# Tuning a minibinder against a bacterial DUF695 domain-containing protein

The target, a DUF695 domain-containing protein: MTDYRVSIPKENYQLVEFVQNDLPGIGVINESLCDFEPKAVFAWHLSLMVIFEDLIENGMPSEAEREIVDPFGDALDSVFKGGDLKKPNALFLARITWNRTRELIYRVYEPTPPHAYLSNMIAEKTQPRPFDYRIENDPEWELAAWHLNAARGGHT

The starting 68-residue minibinder: PTDEELEQMAKEEAKRRYPGATSLKAQFFVLMLDGRVIFTYEGHKYYMNLEYDPEKDSLEVFETVRTD

Computed backbone of the complex, before any changes:
């Protein structure tokens, strides 16, 4: 029985360009989460870091590399959200491309399904690129603060 | 060093720069040499971005932003 009555906002992407450690970065941030409540329902912060293999300048991925990593990210998005998009298990927060990596960041309701999927993928070695991940309890969304602040600043 | 060791180093760096910092939570990805620390200092929340330099065996802090 779900007494879980959360209105899931439509994803609204803010493109954020930044410079960190003298390298360019590009963030795609779901700004709809800036005012999302109740935060404690999606209390788990999932951060997944993918390492690019085929780079162009400044640590950015080649077109060929994006053709591998982008579909991987799309498949993960579908898995993390689950089969019922009206009651998703995860909310997309951000995709950050910087310094030979892509970080995929989600706010998660139940951490066990994504953990099981990712740990099995690593054990079976079916990922197209090396990655590592963390899923941490963060009910006040402290780990999301940088991204949401960046999305607000990107509007102005 | 392991992710856990780098996370502890990152918390120590935050405490060094912000004596009295509390509620520290760190994430570090050794494969990417990339980390972050969140903490409370003087009643405000902060987010610190940092990277590990394996040549120097040290952390470099890129920015610290107040988030509350």
């Amino acid at each position: 029985m779900t007494d879980y009555r959360v209105s899931i906002p439509k994803e609204n992407y803010q493109l954020v360009e930044f410079v960190q450690n003298d390298l360019p970065g590009i963030g795609v941030i779901n700004e709809s989460l800036c005012d999302f409540e109740p935060k404690a329902v999606f209390a788990w912060h999932l951060s997944l870091m993918v390492i690019f293999e085929d780079l162009i300048e400044n640590g950015m991925p080649s077109e060929a590399e994006r053709e591998i990593v982008d579909p991987f990210g799309d498949a993960l998005d579908s898995v993390f959200k689950g089969g019922d998009l009206k009651k998703p298990n995860a909310l997309f927060l951000a995709r950050i491309t910087w310094n030979r990596t892509r970080e995929l960041i989600y706010r998660v309701y139940e951490p066990t399904p994504p953990h099981a999927y990712l740990s099995n993928m690593i054990a079976e070695k079916t990922q197209p690129r090396p990655f590592d991940y963390r899923i941490e309890n963060d009910p006040e969304w402290e780990l999301a603060a940088w991204h949401l602040n960046a999305a607000r600043g990107g509007h102005t | 060093p392991t992710d856990e060791e780098l996370e502890q180093m990152a918390k120590e760096e935050a405490k060094r720069r912000y004596p009295g910092a509390t509620s520290l939570k760190a994430q570090f990805f050794v494969l990417m040499l990339d980390g972050r620390v969140i903490f409370t200092y003087e009643g405000h929340k902060y987010y610190m971005n940092l990277e590990y330099d394996p040549e120097k065996d040290s952390l470099e802090v890129f920015e610290t932003v107040r988030t509350d």

The site is built mainly from target strands, where nonpolar Met49 and Ile51 lie near charged Glu103, Asp132 and Arg134. A target helix adds Glu142, Leu143 and Trp146, while Gln20 and Asn21 form a polar patch. The binder meets this surface with four strands, their loops and a helix.

All structures and binding outcomes here are computed predictions, not measurements. Each round makes changes to the parent, the best design so far, and is judged against it.

## The target's strands and the polar patch

With R36Y and F62L, in strands 2 and 4, the binder likely ranks far below the parent. In the parent, Arg36 forms a salt bridge with target Glu103, and Phe62 rests on target Gln20 and Asn21. The variant cannot be placed reliably on the target, so its contacts offer no explanation.

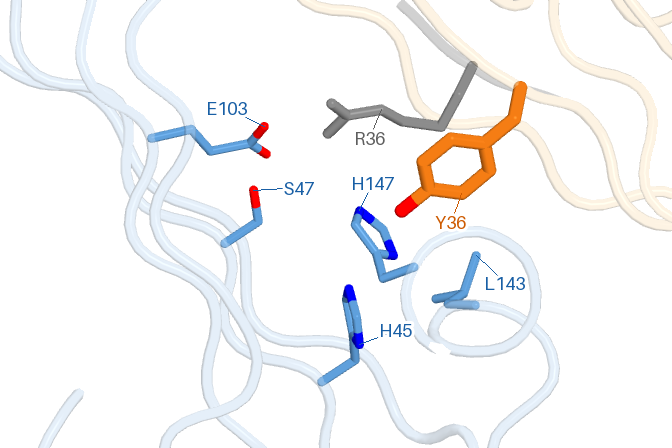
R36Y, with the old side chain in gray, the new one in orange, and target residues including Ser47 and Glu103 in blue. Here and below, any dashes link polar atoms that lie close in one sampled model; a bond that most other predictions lack is treated as absent in the text.

The predicted outcome of Q27W and L31Q is a loss of engagement. In strand 1, Trp27 presses on target Arg134 and Leu143, which glutamine only grazes. In the following loop, however, Gln31 gives up most of leucine's packing against target Ile51 and Asp132, and binder Asp3 loses its salt bridge to target Arg134. These losses may outweigh the added packing.

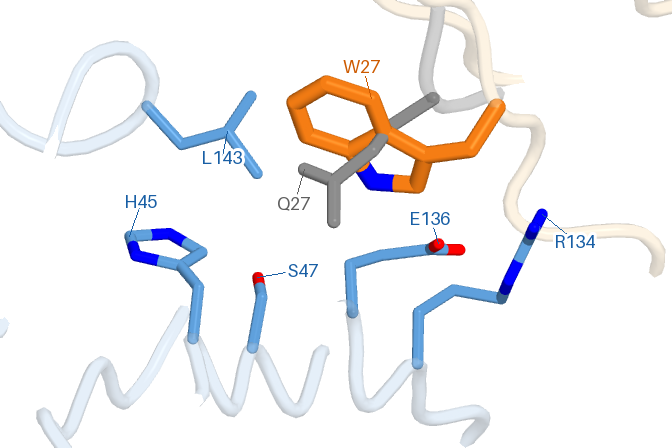
Q27W beside target Arg134, Glu136 and Leu143.

Q27M and K45R together are expected to be neutral for binding. Binder Met27 lies against target Ser47 and Arg134, while Arg45 in strand 3 keeps lysine's salt bridge to target Glu142, as suits a swap that preserves charge. The starting design remains the parent.

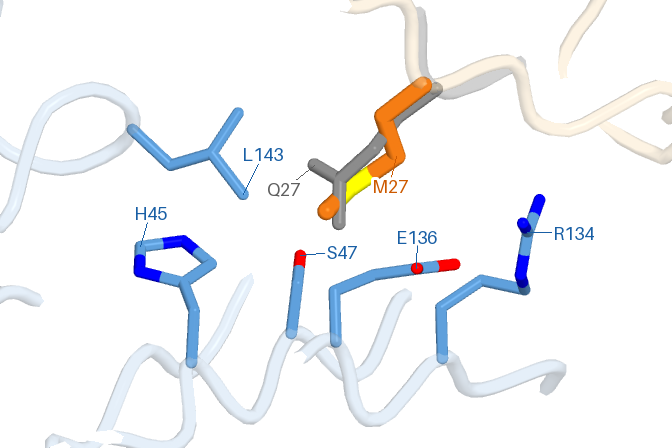
Q27M beside target Ser47, Arg134 and Leu143.

According to the structural model, F28K and F62Y greatly decrease binding. The parent's Phe28 hydrogen bonds to target Arg134 through its backbone, which lysine could also do, and tyrosine adds only a hydroxyl to binder Phe62. No dependable pose emerges, leaving the cause open.

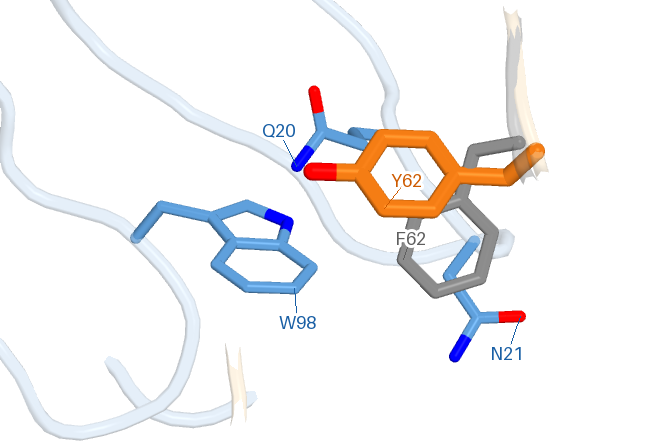
F62Y laid onto the parent's pose, with target Gln20, Asn21 and Trp98.

## The acidic residues and their neighbors

With D3H and S23R, the binder likely ranks far above the parent. In the binder's helix, Asp3 pairs with target Arg134 but sits near the like charge of target Asp132. His3 instead hydrogen bonds to that aspartate and packs against both residues. In a binder loop, Ser23 has no steady contact, whereas Arg23 forms salt bridges with target Glu140 and Glu142. Both changes plausibly suit the acidic surface, and both pass into the new parent.

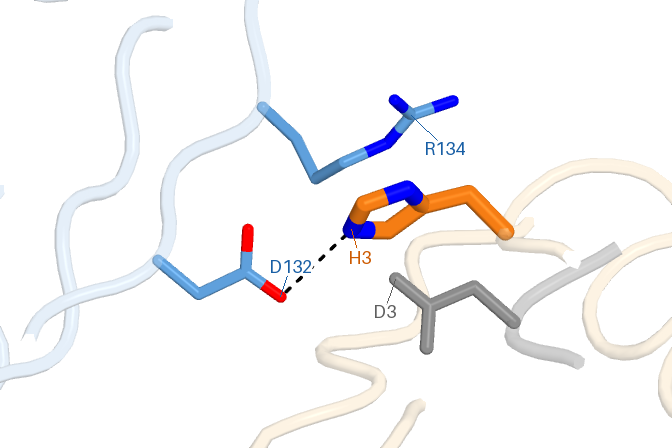
D3H beside target Asp132 and Arg134.

For F29L and R36Q, the computed outcome is a large loss of engagement, with no reliable pose. The parent's Phe29, in strand 1, covers target Ser47, Met49 and Asp132 through Arg134. Leucine is smaller, and glutamine cannot reproduce the salt bridge to target Glu103, so either change could contribute.

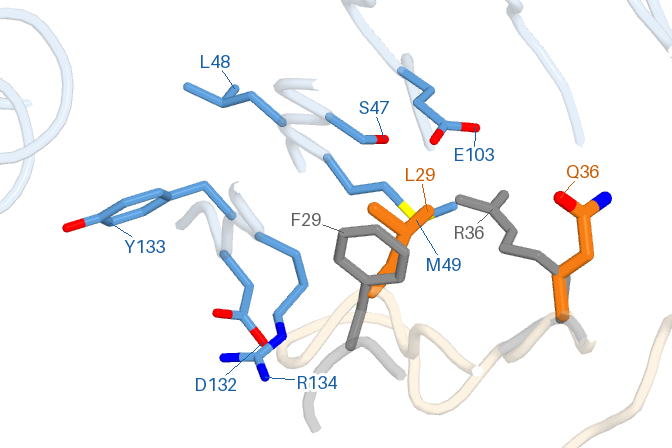
F29L and R36Q laid onto the parent's pose, with target Met49, Glu103 and Tyr133.

E63R, in strand 4, has a favorable predicted effect on binding. Glutamate only brushes target Gln20. The longer arginine hydrogen bonds to it, lies against target Trp146 and bonds to the backbone of target Thr156. Greater reach and the ability to donate hydrogen bonds probably explain the gain, and E63R is carried forward.

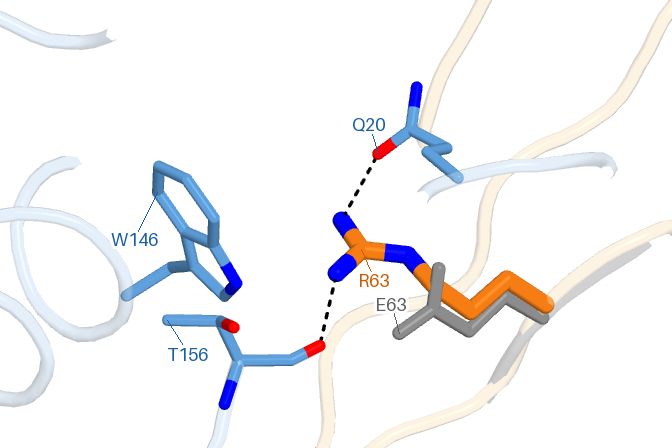
E63R beside target Gln20, Trp146 and Thr156.

## Around target Ile51 and Gln20

In the model, L31H and R63I sharply decrease binding. The parent's Leu31 nestles against target Ile51, Pro130, Phe131 and Asp132, with a backbone hydrogen bond to the last. His31 retains only the packing against that aspartate. Binder Ile63 also gives up arginine's hydrogen bonds, so two parts of the interface thin out together.

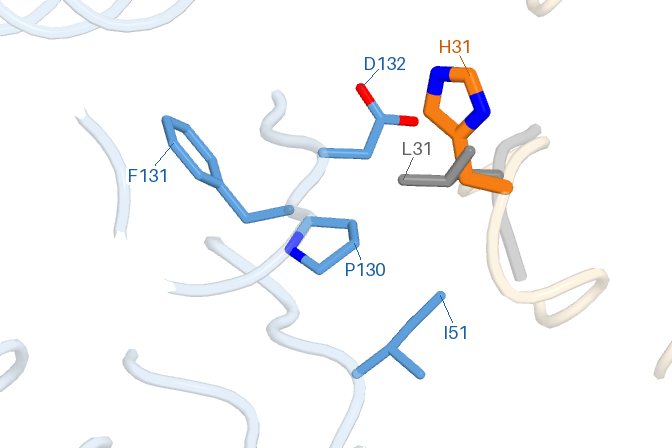
L31H among target Ile51, Pro130, Phe131 and Asp132.

With L31M and K45Y, the binder likely falls far below the parent. Binder Met31 keeps most of leucine's packing but loses both its contact and its backbone bond with target Asp132. Binder Tyr45 drops the salt bridge to target Glu142 and finds no steady partner. The round does not separate these losses.

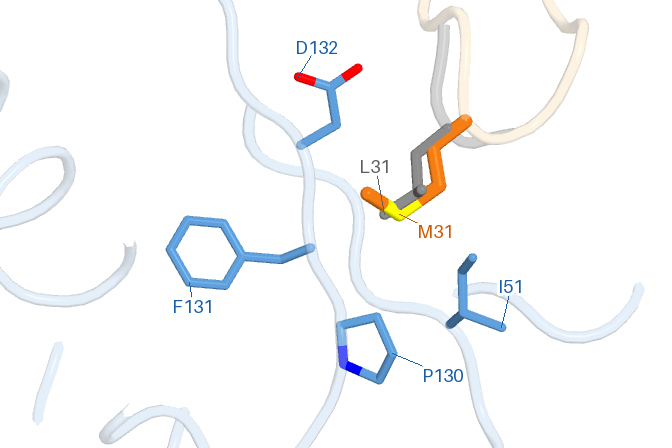
L31M among target Ile51, Pro130, Phe131 and Asp132.

The predicted outcome of I38V and F62L is improved engagement, and this variant becomes the parent. Each smaller side chain keeps its partners: target Glu142 and Leu143 for Val38 in strand 2, and target Gln20, Asn21 and Trp98 for Leu62. Elsewhere, binder Gln27 gains a hydrogen bond to the backbone of target His45, and binder Arg36 gains one to target Ser47. Less bulk may let the sheet settle better. The result also makes R36Y the likelier culprit in the first round, although the parent differs.

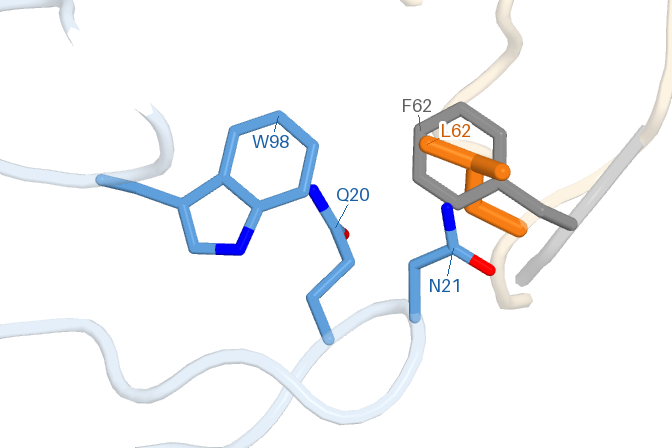
F62L beside target Gln20, Asn21 and Trp98.

R23N with R63E is expected to be unfavorable for binding. Binder Asn23 loses the salt bridges to target Glu140 and Glu142, and binder Glu63 loses the hydrogen bonds to target Gln20 and Thr156. Binder Lys45 picks up target Glu140, apparently without making up the difference.

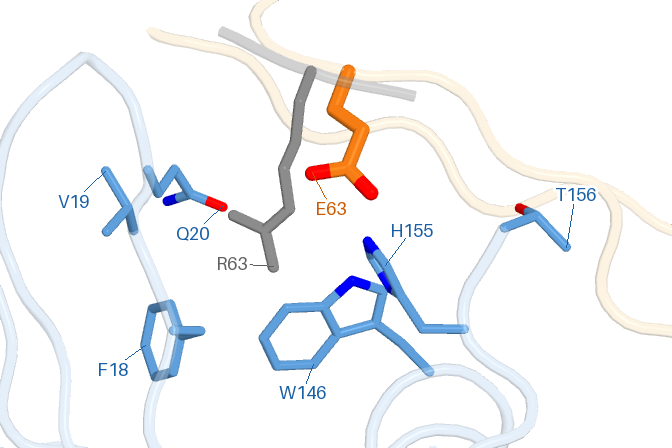
R63E near target Gln20, Trp146 and Thr156.

According to the model, N49L and V65Y leave binding essentially unaffected. In strand 3, Leu49 touches target Gln20 as asparagine does. In strand 4, Tyr65 gains a hydrogen bond to that glutamine but loses valine's contact with target Thr156. The trade appears even, and the parent stays.

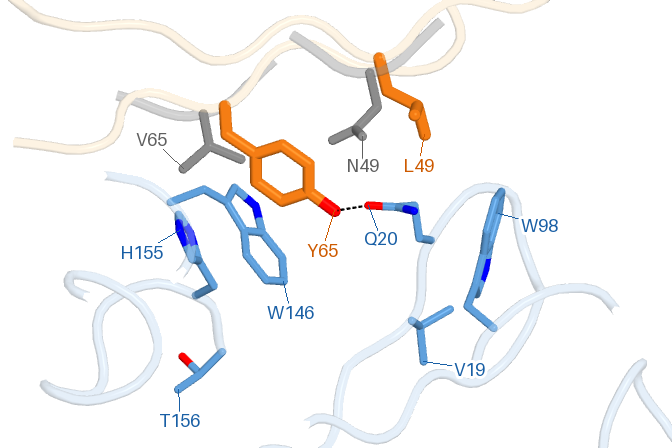
V65Y and N49L near target Gln20, Trp146 and His155.

## The target strand from Phe131 to Arg134 and its surroundings

With E4Q and F29V, the binder likely ranks far below the parent. Gln4, in the binder's helix, loses a salt bridge to target Arg134. Binder Val29 reaches only target Asp132, leaving the rest of the ring's footprint, and binder His3 loses its hold on that aspartate. Both changes probably loosen the grip on the same target strand.

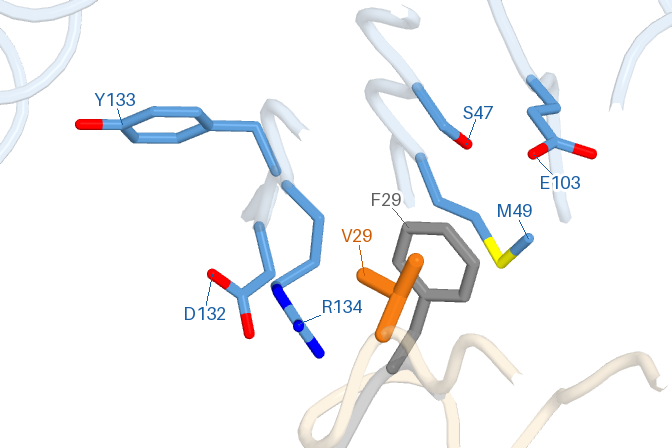
F29V near target Met49, Asp132, Tyr133 and Arg134.

For F29L alone, the computed outcome is a loss of engagement. Leucine still meets target Met49, Asp132 and Tyr133 but misses Ser47 and Arg134, suggesting that the broad aromatic ring fills this space better. The loss is milder than with F29L and R36Q together, which hints that binder Arg36 matters too, though the parents differ.

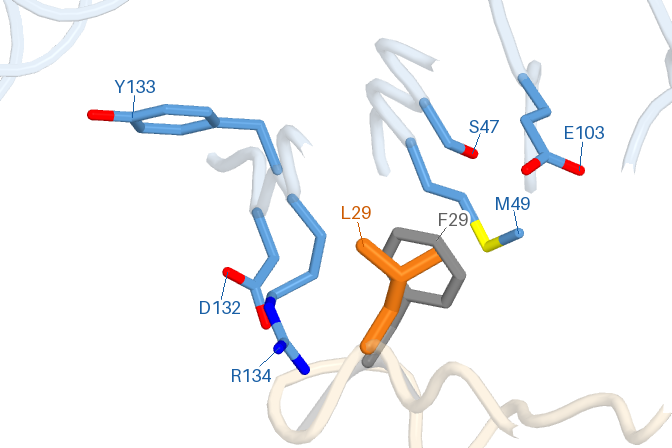
F29L near target Ser47, Met49, Tyr133 and Arg134.

F28E with L62S has a strongly unfavorable predicted effect, and the variant's placement is uncertain. Serine is probably too small to replace leucine against target Gln20, Asn21 and Trp98. The parent's Phe28 hardly meets the target, so any role for its ring may lie in supporting the binder's own fold.

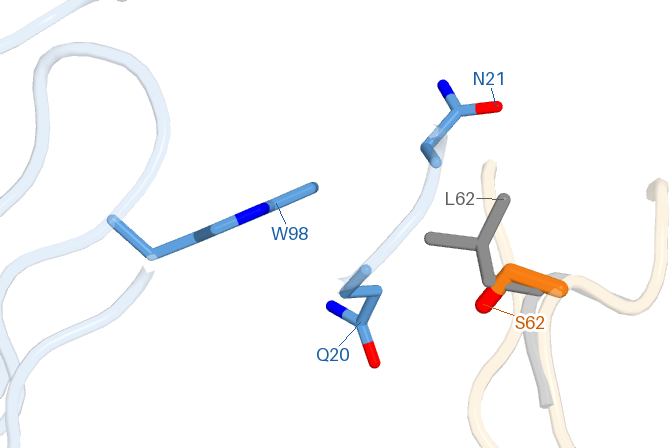
L62S laid onto the parent's pose, with target Gln20, Asn21 and Trp98.

In the model, N49I and L62I leave binding about the same, and neither is kept. Binder Ile49 still rests on target Gln20, while Ile62 retains only target Asn21 of leucine's partners. Some packing here seems dispensable, at least with these nonpolar replacements.

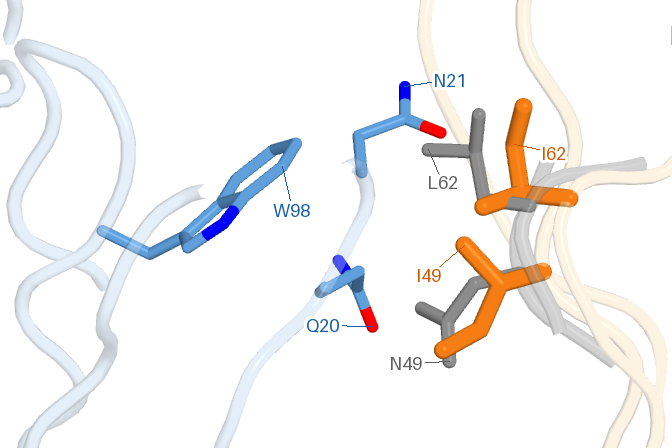
L62I and N49I beside target Gln20, Asn21 and Trp98.

With R23K and Q27G, the binder likely ranks far below the parent. Despite keeping the charge, binder Lys23 holds neither target Glu140 nor Glu142. Binder Gly27 loses the bond to target His45 and the packing against target Arg134, Glu136 and Leu143. Binder His3 also loses its contacts, suggesting a wider disturbance.

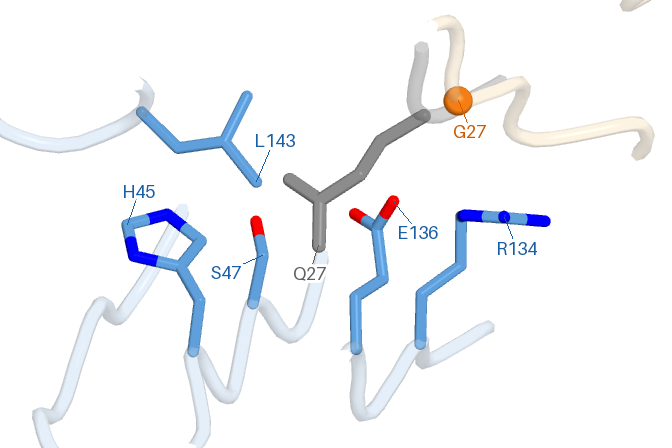
Q27G near target His45, Arg134, Glu136 and Leu143.

The predicted outcome of M32P and E60K is no real change in engagement, so the parent stays. In the binder's loop, Pro32 keeps target Met49 and Ile51 but exchanges Val50, Phe131 and Asp132 for Thr101, while binder Leu31 loses its backbone bond to target Asp132. In strand 4, Lys60 hydrogen bonds to target Asn21 where glutamate has no steady contact, which may offset those losses.

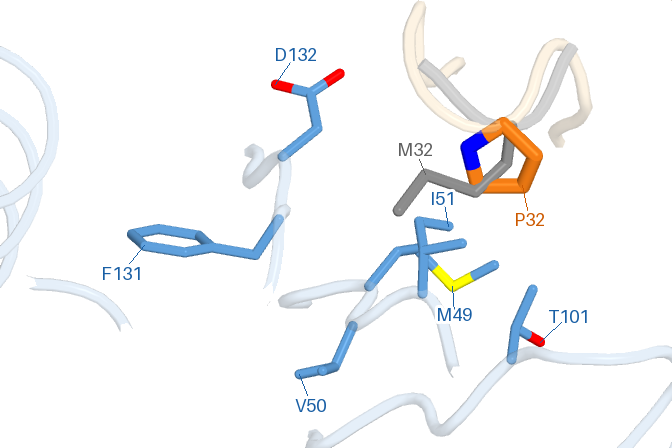
M32P near target Met49, Ile51, Thr101 and Phe131.

## The whole interface

The best design carries D3H, S23R, I38V, F62L and E63R. It is predicted to bind far better than the start, with a confidently modelled interface.

Its sequence: PTHEELEQMAKEEAKRRYPGATRLKAQFFVLMLDGRVVFTYEGHKYYMNLEYDPEKDSLEVLRTVRTD

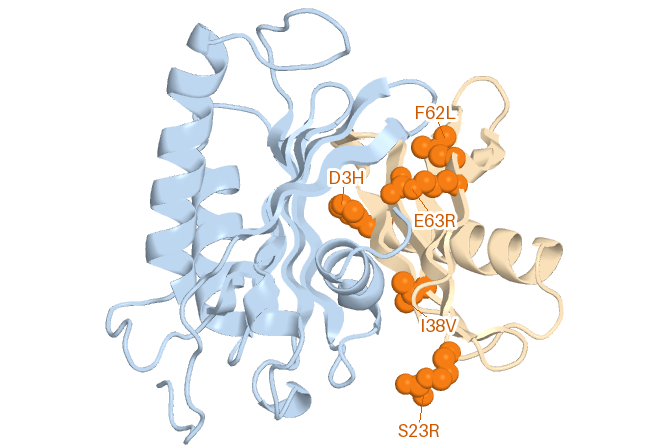
The final complex, with the target in pale blue, the binder in pale orange and side chains that differ from the start as orange spheres.

The predictions favor a nonpolar center on the target's strands: an aromatic ring at binder position 29 and leucine at 31, with backbone bonds from binder Val30 and Leu31 to target Asp132. Around it, they favor histidine over aspartate at binder position 3 and an acid at 4 facing target Arg134. They also favor positive side chains facing the target's glutamates: arginine at binder positions 23 and 36, and lysine or arginine at 45. Binder position 63 does best with arginine, a long hydrogen bond donor, while modest aliphatic side chains suit 38 and 62. Positions 32, 49, 60 and 65 appear more tolerant.

The predictions argue against shrinking binder Phe29, removing those salt bridges, or placing glycine at 27, a charge at 28, or a polar side chain at 31 or 62. Only the preferences at 29 and 63 rest on single changes; the others are inferred from pairs and deserve more caution.